# Side-chain swaps in a nanobody against an M23 family metallopeptidase

The target was a bacterial M23 family metallopeptidase.

Target sequence: MLALLLLGGCGGGTNSGSGEAKPGNQAAAGCPAQYPDPAHSLYVLPWAAGKTVRTGLANCSSSFHSAGRPDQFAFDFDFDEGSPFVAARGGRVKTVVNTEPSSGGGGSTGNYVVIEHGDGTSGLYLHSPRGGIVVQEGETVAQGQVLGVTGRSGYAGYPHLHFMVVQGEAIYPYVGVPVSFRNADPPDRVLRSYQSYRALAY

Starting nanobody, numbered sequentially rather than by an antibody scheme: DVQLQESGGGLVQAGGSLRLSCAASGSLSRFDVIGWWRQAPGKEREFVARIRNMKIKTLADSVKGRFTISIDSAENTLALQMNRLKPEDTAVYYCFALNTETYWGQGTQVTVSS

A model of the two together, with the target as the first chain:
């Protein structure tokens, strides 16, 4: 009997529902992969030009993003809940899931959109709230077009956008593609966990 | 700098109708999406209806056939016509706009009595 209550600050840093916990400031693991030259990348950061977003877990870092796991090439971008996200690369909307609960459920992915790029790769954008994806299956979207708003659906312990590029079927377990971004400032070839990046105009 | 103001909420008996309006500072055409979300006590905010690119209407399954979303271009207002209201429609209704930012109104209460 007896729990000693300590007046902690805000709650944070642990799972309050199902989902990946918000990362600390620990160093990220590296990926043994060849990343494209950012200057020639087909991808822009998935937020509006002029804005700065912090990366949480980047590729080959830790937890579900650890090397060798299906999400090893994924990025968690620490958006505020309800923030708009954009297509990193244009294509055709293959899949929209918009009906899962906005938090604490809906499987690993929750609500999400898949954009087929036409070269056998697809972009995956996870964790939107219920109804938060605004595009429809079958339509064509341009690079930089708003796709929806971020949330914490699925296995997400805090608000973020989980973004990755996959080869082949966009079905777990994914075959991830190493990605660099043409408009990141600083212009890192490999985005680092816990680094903030400003999206430059393109 | 964007301001959204809802109006038209109130108390209505089940089976009744209400019309919500949302006035915006500046033209509604500047938004990729404009629409309505609602939040009932103890529940997460949930999508109700939207218009994308001033043309493409989407309604949540729970309100299809009962609610209609429209834009009055002359008055620069977004409207939600709610017919055959049910007690389950009781919530605070929020106007919502989306482009490179998200914008919310303050909300208007809708209460449907049995």
């Amino acid at each position: 009997m007896l729990a000693l209550l300590l007046l902690g600050g805000c709650g944070g840093g642990t799972n309050s529902g199902s989902g990946e916990a918000k990362p600390g400031n620990q160093a990220a693991a590296g990926c043994p992969a060849q990343y494209p030259d950012p200057a020639h990348s087909l991808y822009v950061l998935p937020w509006a030009a002029g804005k700065t977003v912090r990366t949480g877990l980047a590729n080959c870092s830790s937890s579900f993003h650890s090397a060798g796991r299906p999400d090893q090439f994924a990025f968690d971008f620490d958006f505020d809940e309800g923030s708009p996200f954009v297509a990193a690369r244009g294509g055709r909307v293959k899949t929209v899931v918009n009906t899962e609960p906005s938090s604490g459920g809906g499987g690993s992915t929750g609500n999400y959109v898949v954009i087929e790029h036409g070269d056998g790769t697809s972009g995956l954008y996870l964790h939107s709230p219920r109804g938060g994806i605004v595009v429809q299956e079958g339509e064509t979207v341009a690079q930089g077009q708003v796709l929806g708003v971020t949330g914490r659906s699925g296995y997400a312990g805090y608000p973020h956008l989980h973004f990755m590029v996959v080869q082949g079927e966009a079905i777990y377990p994914y075959v991830g593609v190493p990605v660099s971004f043409r408009n990141a400032d600083p212009p890192d070839r490999v985005l680092r966990s816990y680094q903030s990046y400003r999206a430059l105009a393109y | 700098d964007v301001q959204l103001q809802e109006s038209g909420g109130g108390l209505v008996q089940a089976g009744g109708s209400l019309r919500l309006s949302c006035a915006a500072s500046g033209s509604l055409s500047r938004f990729d999406v404009i629409g309505w979300w609602r939040q009932a006590p103890g529940k997460e905010r949930e999508f109700v209806a939207r218009i994308r690119n001033m043309k493409i209407k989407t309604l949540a399954d729970s309100v299809k056939g009962r609610f209609t979303i429209s834009i009055d271009s002359a008055e620069n207002t977004l409207a939600l016509q709610m017919n055959r209201l049910k007690p389950e429609d009781t919530a605070v209704y929020y106007c919502f706009a989306l482009n490179t930012e998200t914008y919310w109104g303050q909300g208007t209460q809708v209460t449907v009595s049995s």

All structures and binding outcomes described here were computed, not measured.

## Variant 1: D32Y

The first swap put tyrosine in place of D32, a residue in the nanobody's CDR1 that only grazed target V146. In the prediction, the D32Y change seemed to help. This variant replaced the starting design as the reference, the best design so far, on which each new variant was built and judged.

Y32 lay against target V134 and V146 and formed hydrogen bonds with target Q145 and the backbone of V146. Tyrosine probably suited these loops because it offered a ring to the valines and a hydroxyl to the polar groups beside them.

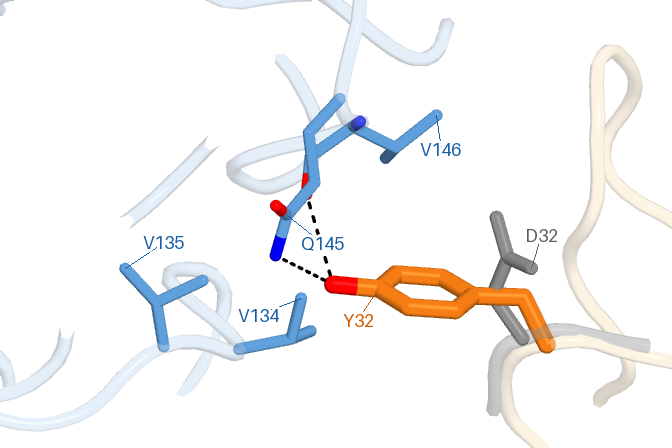
The D32Y swap, with the old side chain in gray, the new one in orange, and target V134, V135, Q145 and V146 in blue. Here and below, any dashes link polar atoms that lie close in one sampled model; the text follows the consensus of the predictions, so the two can differ.

## Variant 2: L98Y

L98 in CDR3, which rested on a nonpolar patch formed by target P84, V146 and V149, was changed to tyrosine. The computed binding call for L98Y was a large loss, and leucine stayed.

Y98 still touched target P84 and V149 but no longer V146, and binder Y32 lost its contact with target V134. The long, rigid side chain may have fitted the patch poorly and disturbed the neighboring packing.

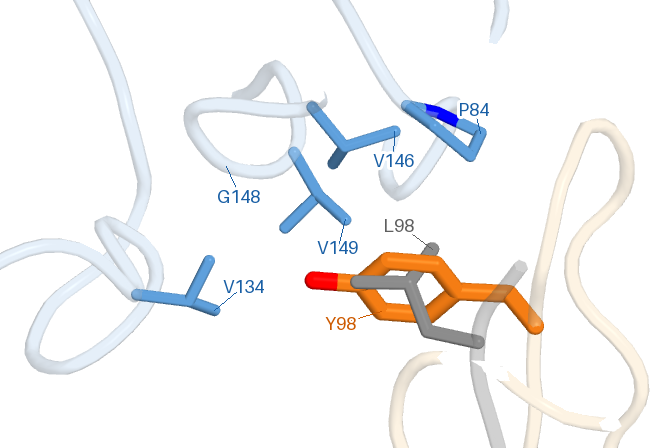
The L98Y swap beside target P84, V134, V146 and V149.

## Variant 3: R52K

R52 in CDR2 lay against target V134, hydrogen-bonded to its backbone and formed a salt bridge with target E139. According to the model, swapping it for lysine likely left complex formation unaffected. The reference kept arginine.

K52 preserved the hydrogen bond and salt bridge but gave up the packing against target V134, while binder T102 gained contact with target P84. A flexible, positively charged side chain of either kind appeared able to do the polar work here.

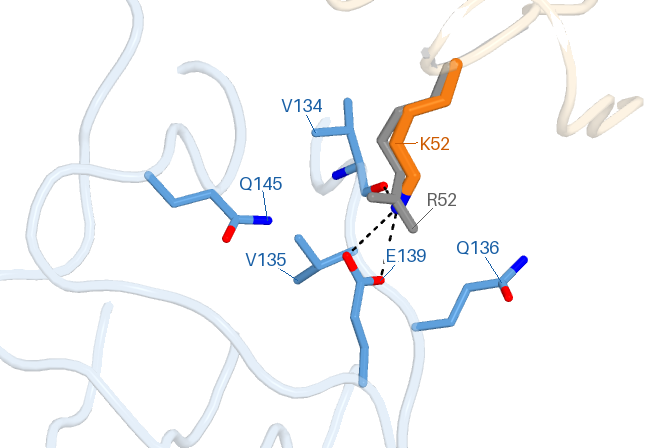
The R52K swap near target V134, V135, Q136 and E139.

## Variant 4: R30D

R30 in CDR1 had no lasting contact with the target, and a swap to aspartate reversed its charge. When R30D was introduced into the reference, predicted binding was essentially unchanged, and the swap was not retained.

D30 did not engage the target either. The position was probably too far from the interface for its charge to matter much.

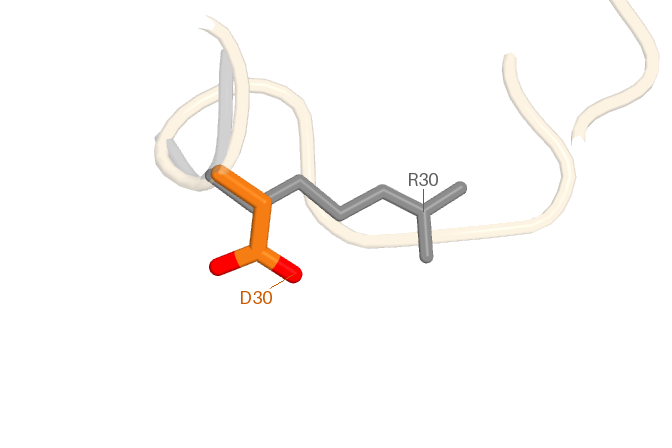
The R30D swap, with no target residue near enough to be drawn.

## Variant 5: R52F and I56Y

Two CDR2 residues became aromatic. Phenylalanine replaced R52, the partner of target V134 and E139, and tyrosine replaced I56, which only brushed target Q136. Together the changes seemed to hurt predicted binding badly, and both were dropped.

The variant could not be placed reliably on the target, so its contacts were unknown. Phenylalanine can supply neither the salt bridge nor the side-chain hydrogen bond that arginine and lysine shared. That was a plausible cause, although I56Y may also have contributed.

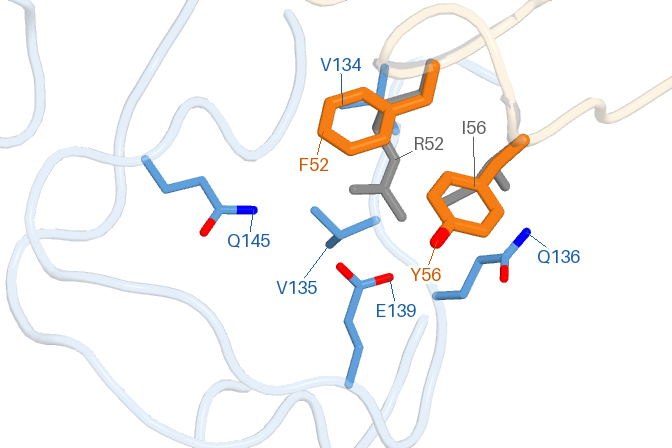
R52F and I56Y laid onto the reference pose, near target V134, Q136 and E139.

## Variant 6: E101Y

E101 in CDR3, which formed a salt bridge with K51 on a target strand, was swapped for tyrosine. The predicted result for binding was a loss, so the reference stood.

Y101 leaned against target K51, but the salt bridge was gone. Contact with a neutral ring apparently did not make up for the pairing of opposite charges.

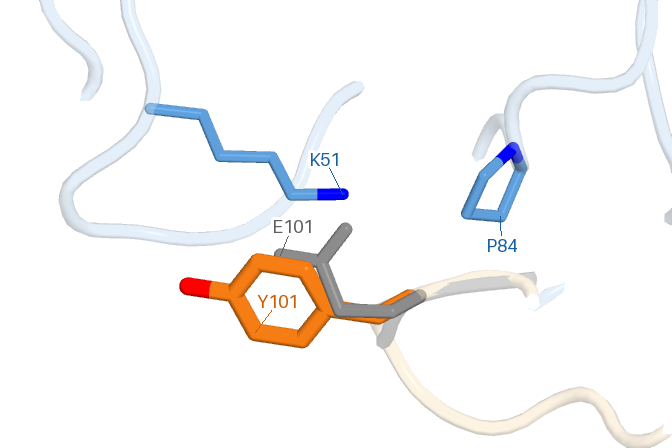
The E101Y swap beside target K51 and P84.

## Variant 7: R52G and E101K

Glycine replaced binder R52, which engaged target V134 and E139, and lysine replaced binder E101, which paired with target K51. The model indicated that these swaps likely disfavored complex formation strongly, and neither was kept.

No dependable arrangement of the complex emerged. Glycine had no side chain to reach target E139, and the new lysine would have faced the like charge of target K51. Either effect could have been costly, and this variant did not separate them.

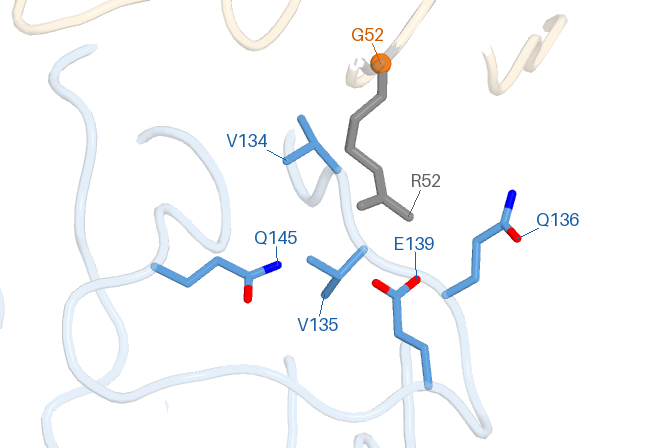
R52G laid onto the reference pose, near target V134, V135 and E139.

## Variant 8: Y32F

Binder Y32 touched target V134 and V146 and hydrogen-bonded to Q145 and the V146 backbone. A swap to phenylalanine removed only its hydroxyl. With Y32F in the reference, modelled binding was greatly weakened, and tyrosine stayed.

F32 still met the same valines, but the hydrogen bonds disappeared. Elsewhere, binder R52 lost its packing against target V134, and binder E44 gained a hydrogen bond to the backbone of target S102. So small a chemical difference suggested that much of tyrosine's value lay in its hydroxyl.

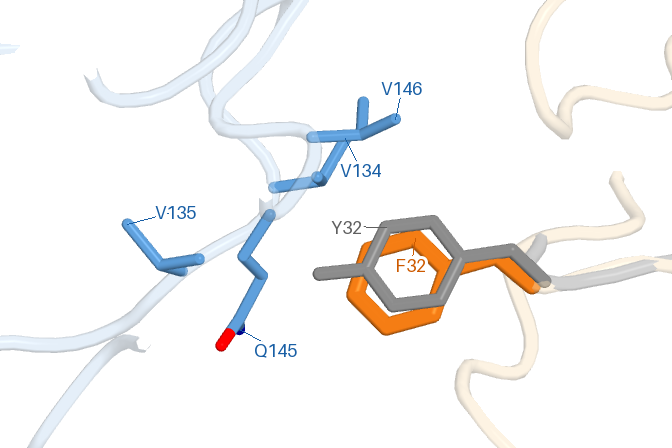
The Y32F swap among target V134, V135, Q145 and V146.

## Variant 9: L98F and T102S

In CDR3, phenylalanine replaced L98, which sat on target P84, V146 and V149. Serine replaced T102, which hydrogen-bonded to the backbone of target G82. The changes seemed to hurt computed binding severely and were discarded.

F98 and S102 kept the same partners as their predecessors, so the contacts did not explain the loss. A poor fit for a ring at position 98 would agree with L98Y, but a cost from removing threonine's methyl group could not be excluded.

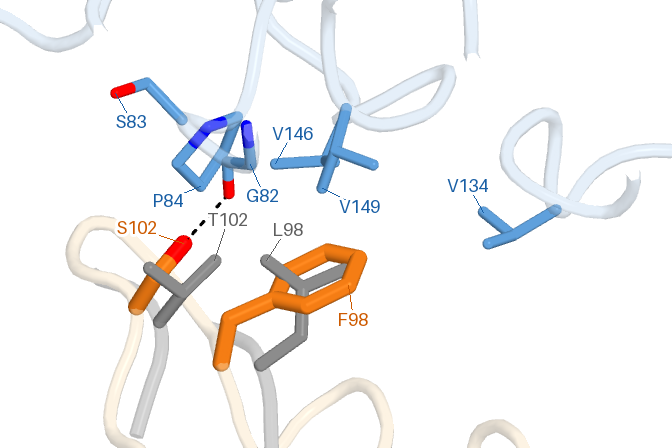
The L98F and T102S swaps beside target G82, P84, V146 and V149.

## Variant 10: Y32W and T100S

Tryptophan replaced binder Y32, with its packing against target V134 and V146 and its hydrogen bonds to Q145 and V146. Serine replaced T100 in CDR3, which touched target A48. The computed binding call for the pair was a large loss, and the reference was unchanged.

W32 spread over target V134, V135, Q145 and V146 without forming hydrogen bonds. S100 only skimmed target A48 and P84, and binder R52 no longer packed against target V134. As with Y32F, the missing hydrogen bonds were a likely factor, though the share due to T100S was unknown.

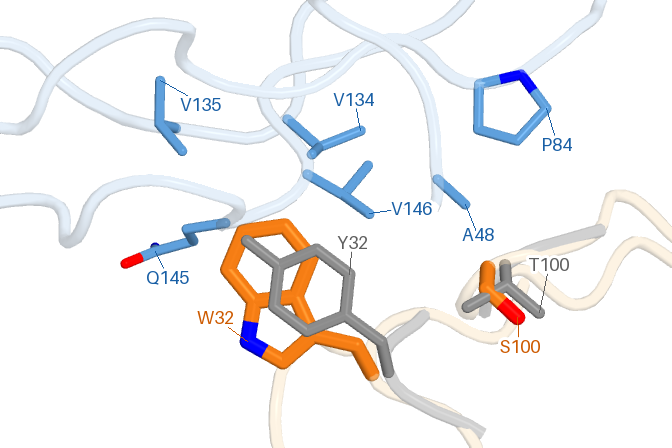
The Y32W and T100S swaps with target A48, P84, V134, Q145 and V146.

## Variant 11: R50Y

R50 in CDR2 hydrogen-bonded to the backbone of target G131 and I133 and rested against V134. By the prediction, swapping it for tyrosine likely disfavored complex formation to a large degree, so arginine remained.

Y50 kept the interactions with target I133 and V134 but lost the bond to G131. Arginine's branched tip can donate hydrogen bonds in several directions, and it probably spanned this loop's backbone in a way that a hydroxyl could not.

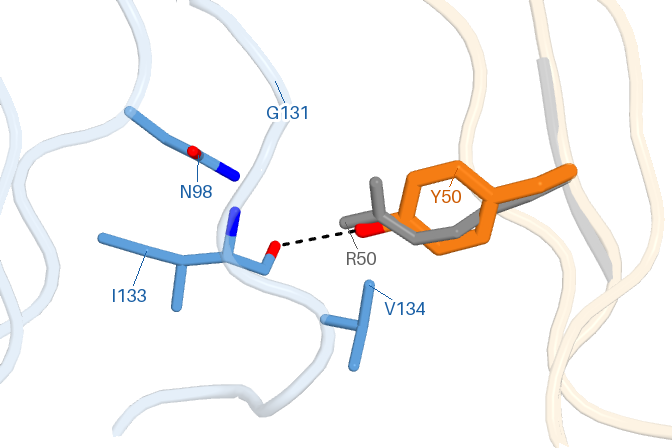
The R50Y swap beside target N98, G131, I133 and V134.

## Variant 12: F31I and E101D

F31 in CDR1, which had no persistent target contact, became isoleucine. Binder E101, the salt-bridge partner of target K51, was shortened to aspartate. When these swaps entered the reference, predicted binding improved, and both were carried forward with D32Y as the new reference.

I31 likewise made no stable contact, and D101 kept the salt bridge. Binder L98 gained contact with target V134, while binder E44 lost its hydrogen bond to the backbone of target S103. The shorter acid may have paired with less loss of flexibility, or I31 may have altered how CDR1 settled. The contacts did not show which swap was responsible.

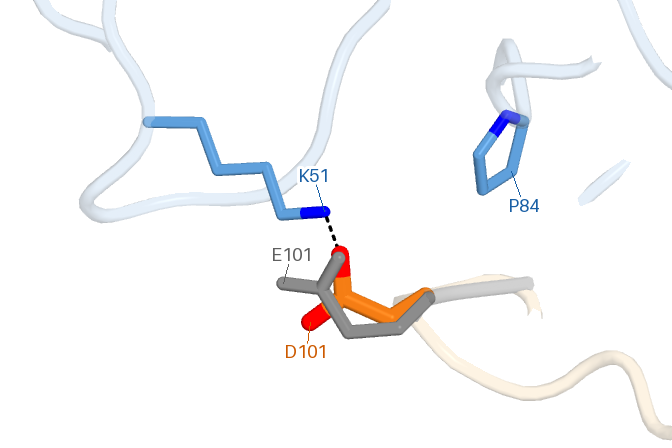
The E101D swap beside target K51 and P84.

## Variant 13: R52K and D101M

Lysine replaced binder R52, which contacted target V134 and E139, and methionine replaced binder D101, which paired with target K51. The combination seemed to hurt modelled binding and was set aside.

K52 maintained the polar interactions of arginine, though not its packing. M101 made only glancing contact with target K51 and P84, and the backbone of binder T100 lost its hydrogen bond to K51. Because R52K alone had been neutral in the earlier reference, removal of the acid was the likelier cause.

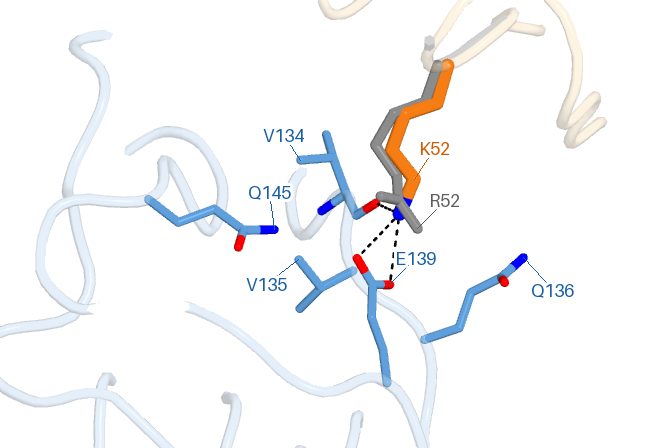
The R52K swap with target V134, Q136 and E139.

## Variant 14: R50E and D101Y

Binder R50, which held the backbone of target G131 and I133 and touched V134, became glutamate. Binder D101, opposite target K51, became tyrosine. The predicted effect on binding was a large loss, and neither swap was adopted.

The model gave no trustworthy placement for this variant. Glutamate's charged side chain cannot donate hydrogen bonds to backbone carbonyls, and tyrosine lacks the charge for a salt bridge. Both positions had been sensitive to single swaps, so both may have contributed.

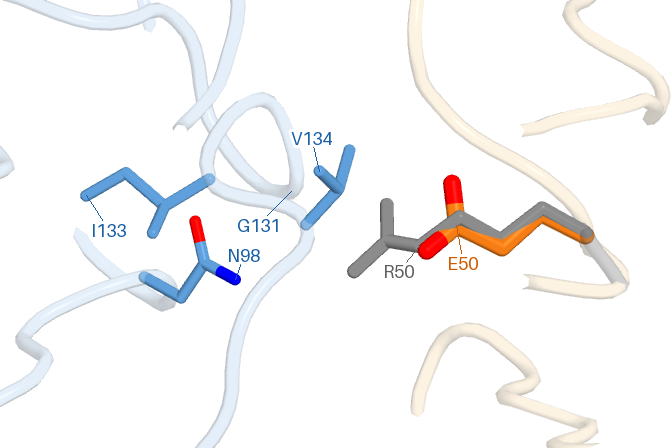
R50E laid onto the reference pose, near target N98, G131, I133 and V134.

## Variant 15: R52K and T58N

In CDR2, R52, the contact for target V134 and E139, became lysine, and T58, which lightly touched target Q136, became asparagine. In the computation, the pair likely left complex formation about as it was. The reference kept R52 and T58.

K52 again held the backbone hydrogen bond and salt bridge. N58 formed a hydrogen bond with target Q136, and binder W37 gained contact with target G131. The new bond brought no evident net benefit, perhaps because its polar groups could otherwise bond just as well to water.

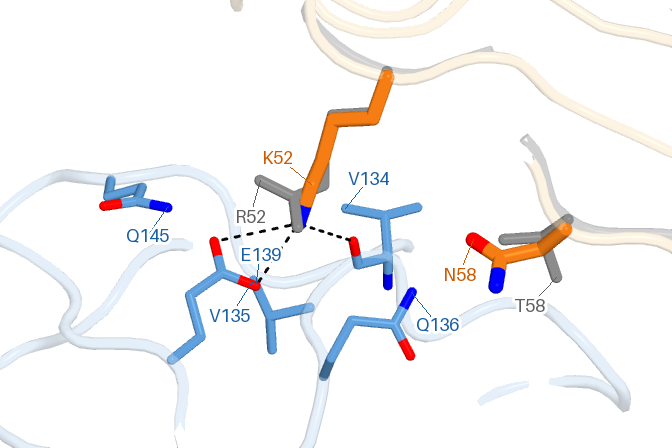
The R52K and T58N swaps near target V134, Q136 and E139.

## Variant 16: L98V

Binder L98, now touching target P84, V134, V146 and V149, was swapped for the smaller valine. When L98V was introduced, predicted binding was much weakened, and leucine was retained.

V98 reached only target P84, although binder R52 gained contact with target V135. Valine was apparently too short to cover the patch. Taken with the aromatic swaps, this suggested that the site selected for size and shape as well as nonpolar character.

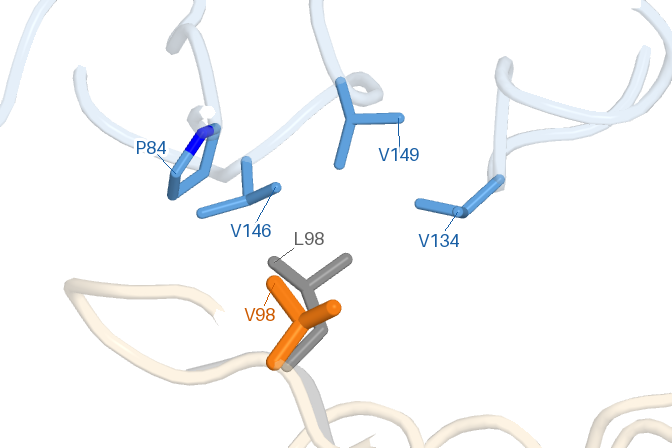
The L98V swap beside target P84, V134, V146 and V149.

## Variant 17: Y32V

Valine replaced binder Y32, which lay on target V134 and V146 and hydrogen-bonded to Q145 and the V146 backbone. The Y32V change seemed to hurt predicted binding greatly and was not kept.

V32 made no sustained contact with the target. Binder L98 also lost contact with target V134, and binder T102 lost its hydrogen bond to target G82. Tyrosine may therefore have helped seat CDR3 in addition to making its own contacts.

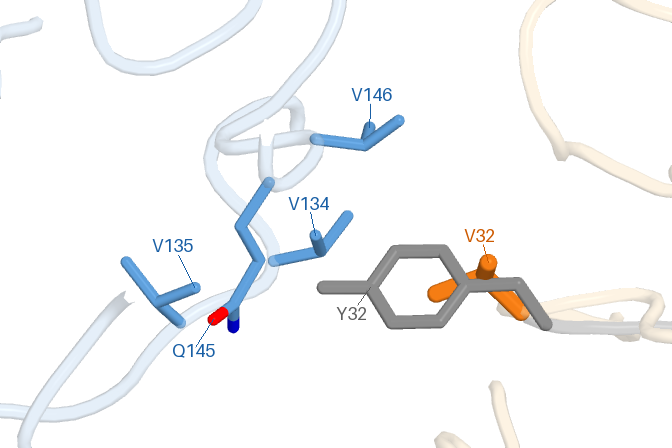
The Y32V swap with target V134, V135, Q145 and V146.

## The design with F31I, D32Y and E101D

Variant 12 was the best design overall. Its predicted binding was far better than that of the starting nanobody, and its interface was modelled with confidence.

Final sequence: DVQLQESGGGLVQAGGSLRLSCAASGSLSRIYVIGWWRQAPGKEREFVARIRNMKIKTLADSVKGRFTISIDSAENTLALQMNRLKPEDTAVYYCFALNTDTYWGQGTQVTVSS

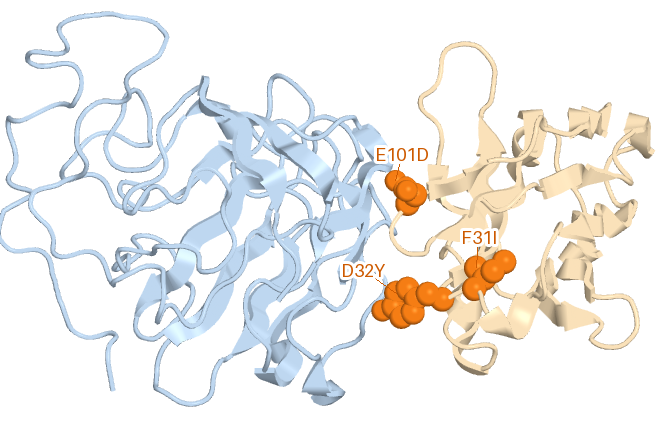
The whole final complex, with the target in pale blue, the binder in pale orange and the side chains that differ from the start as orange spheres.

## What the predictions favored

Against this target, the predictions favored close-fitting cover of the nonpolar surface formed by P84, V134, V146 and V149. Binder position 98 called for leucine, and position 32 for tyrosine, which combined ring packing with hydrogen bonds to target Q145 and the V146 backbone.

Around that surface, they favored arginine at binder position 50 for the backbone of target G131 and I133, and arginine or lysine at 52 for target E139 and the V134 backbone. Position 101 called for an acid facing target K51, which in the best design was aspartate, accompanied by I31. Binder V33, W37, E44, F47, T100 and T102 also made contacts but were never swapped alone.

The swaps to avoid were those that removed the hydroxyl at binder position 32, put a ring or a shorter side chain at 98, or removed or reversed the charge at 50, 52 or 101. Reversing the charge at 30 or adding a hydrogen bond at 58 offered no clear predicted gain.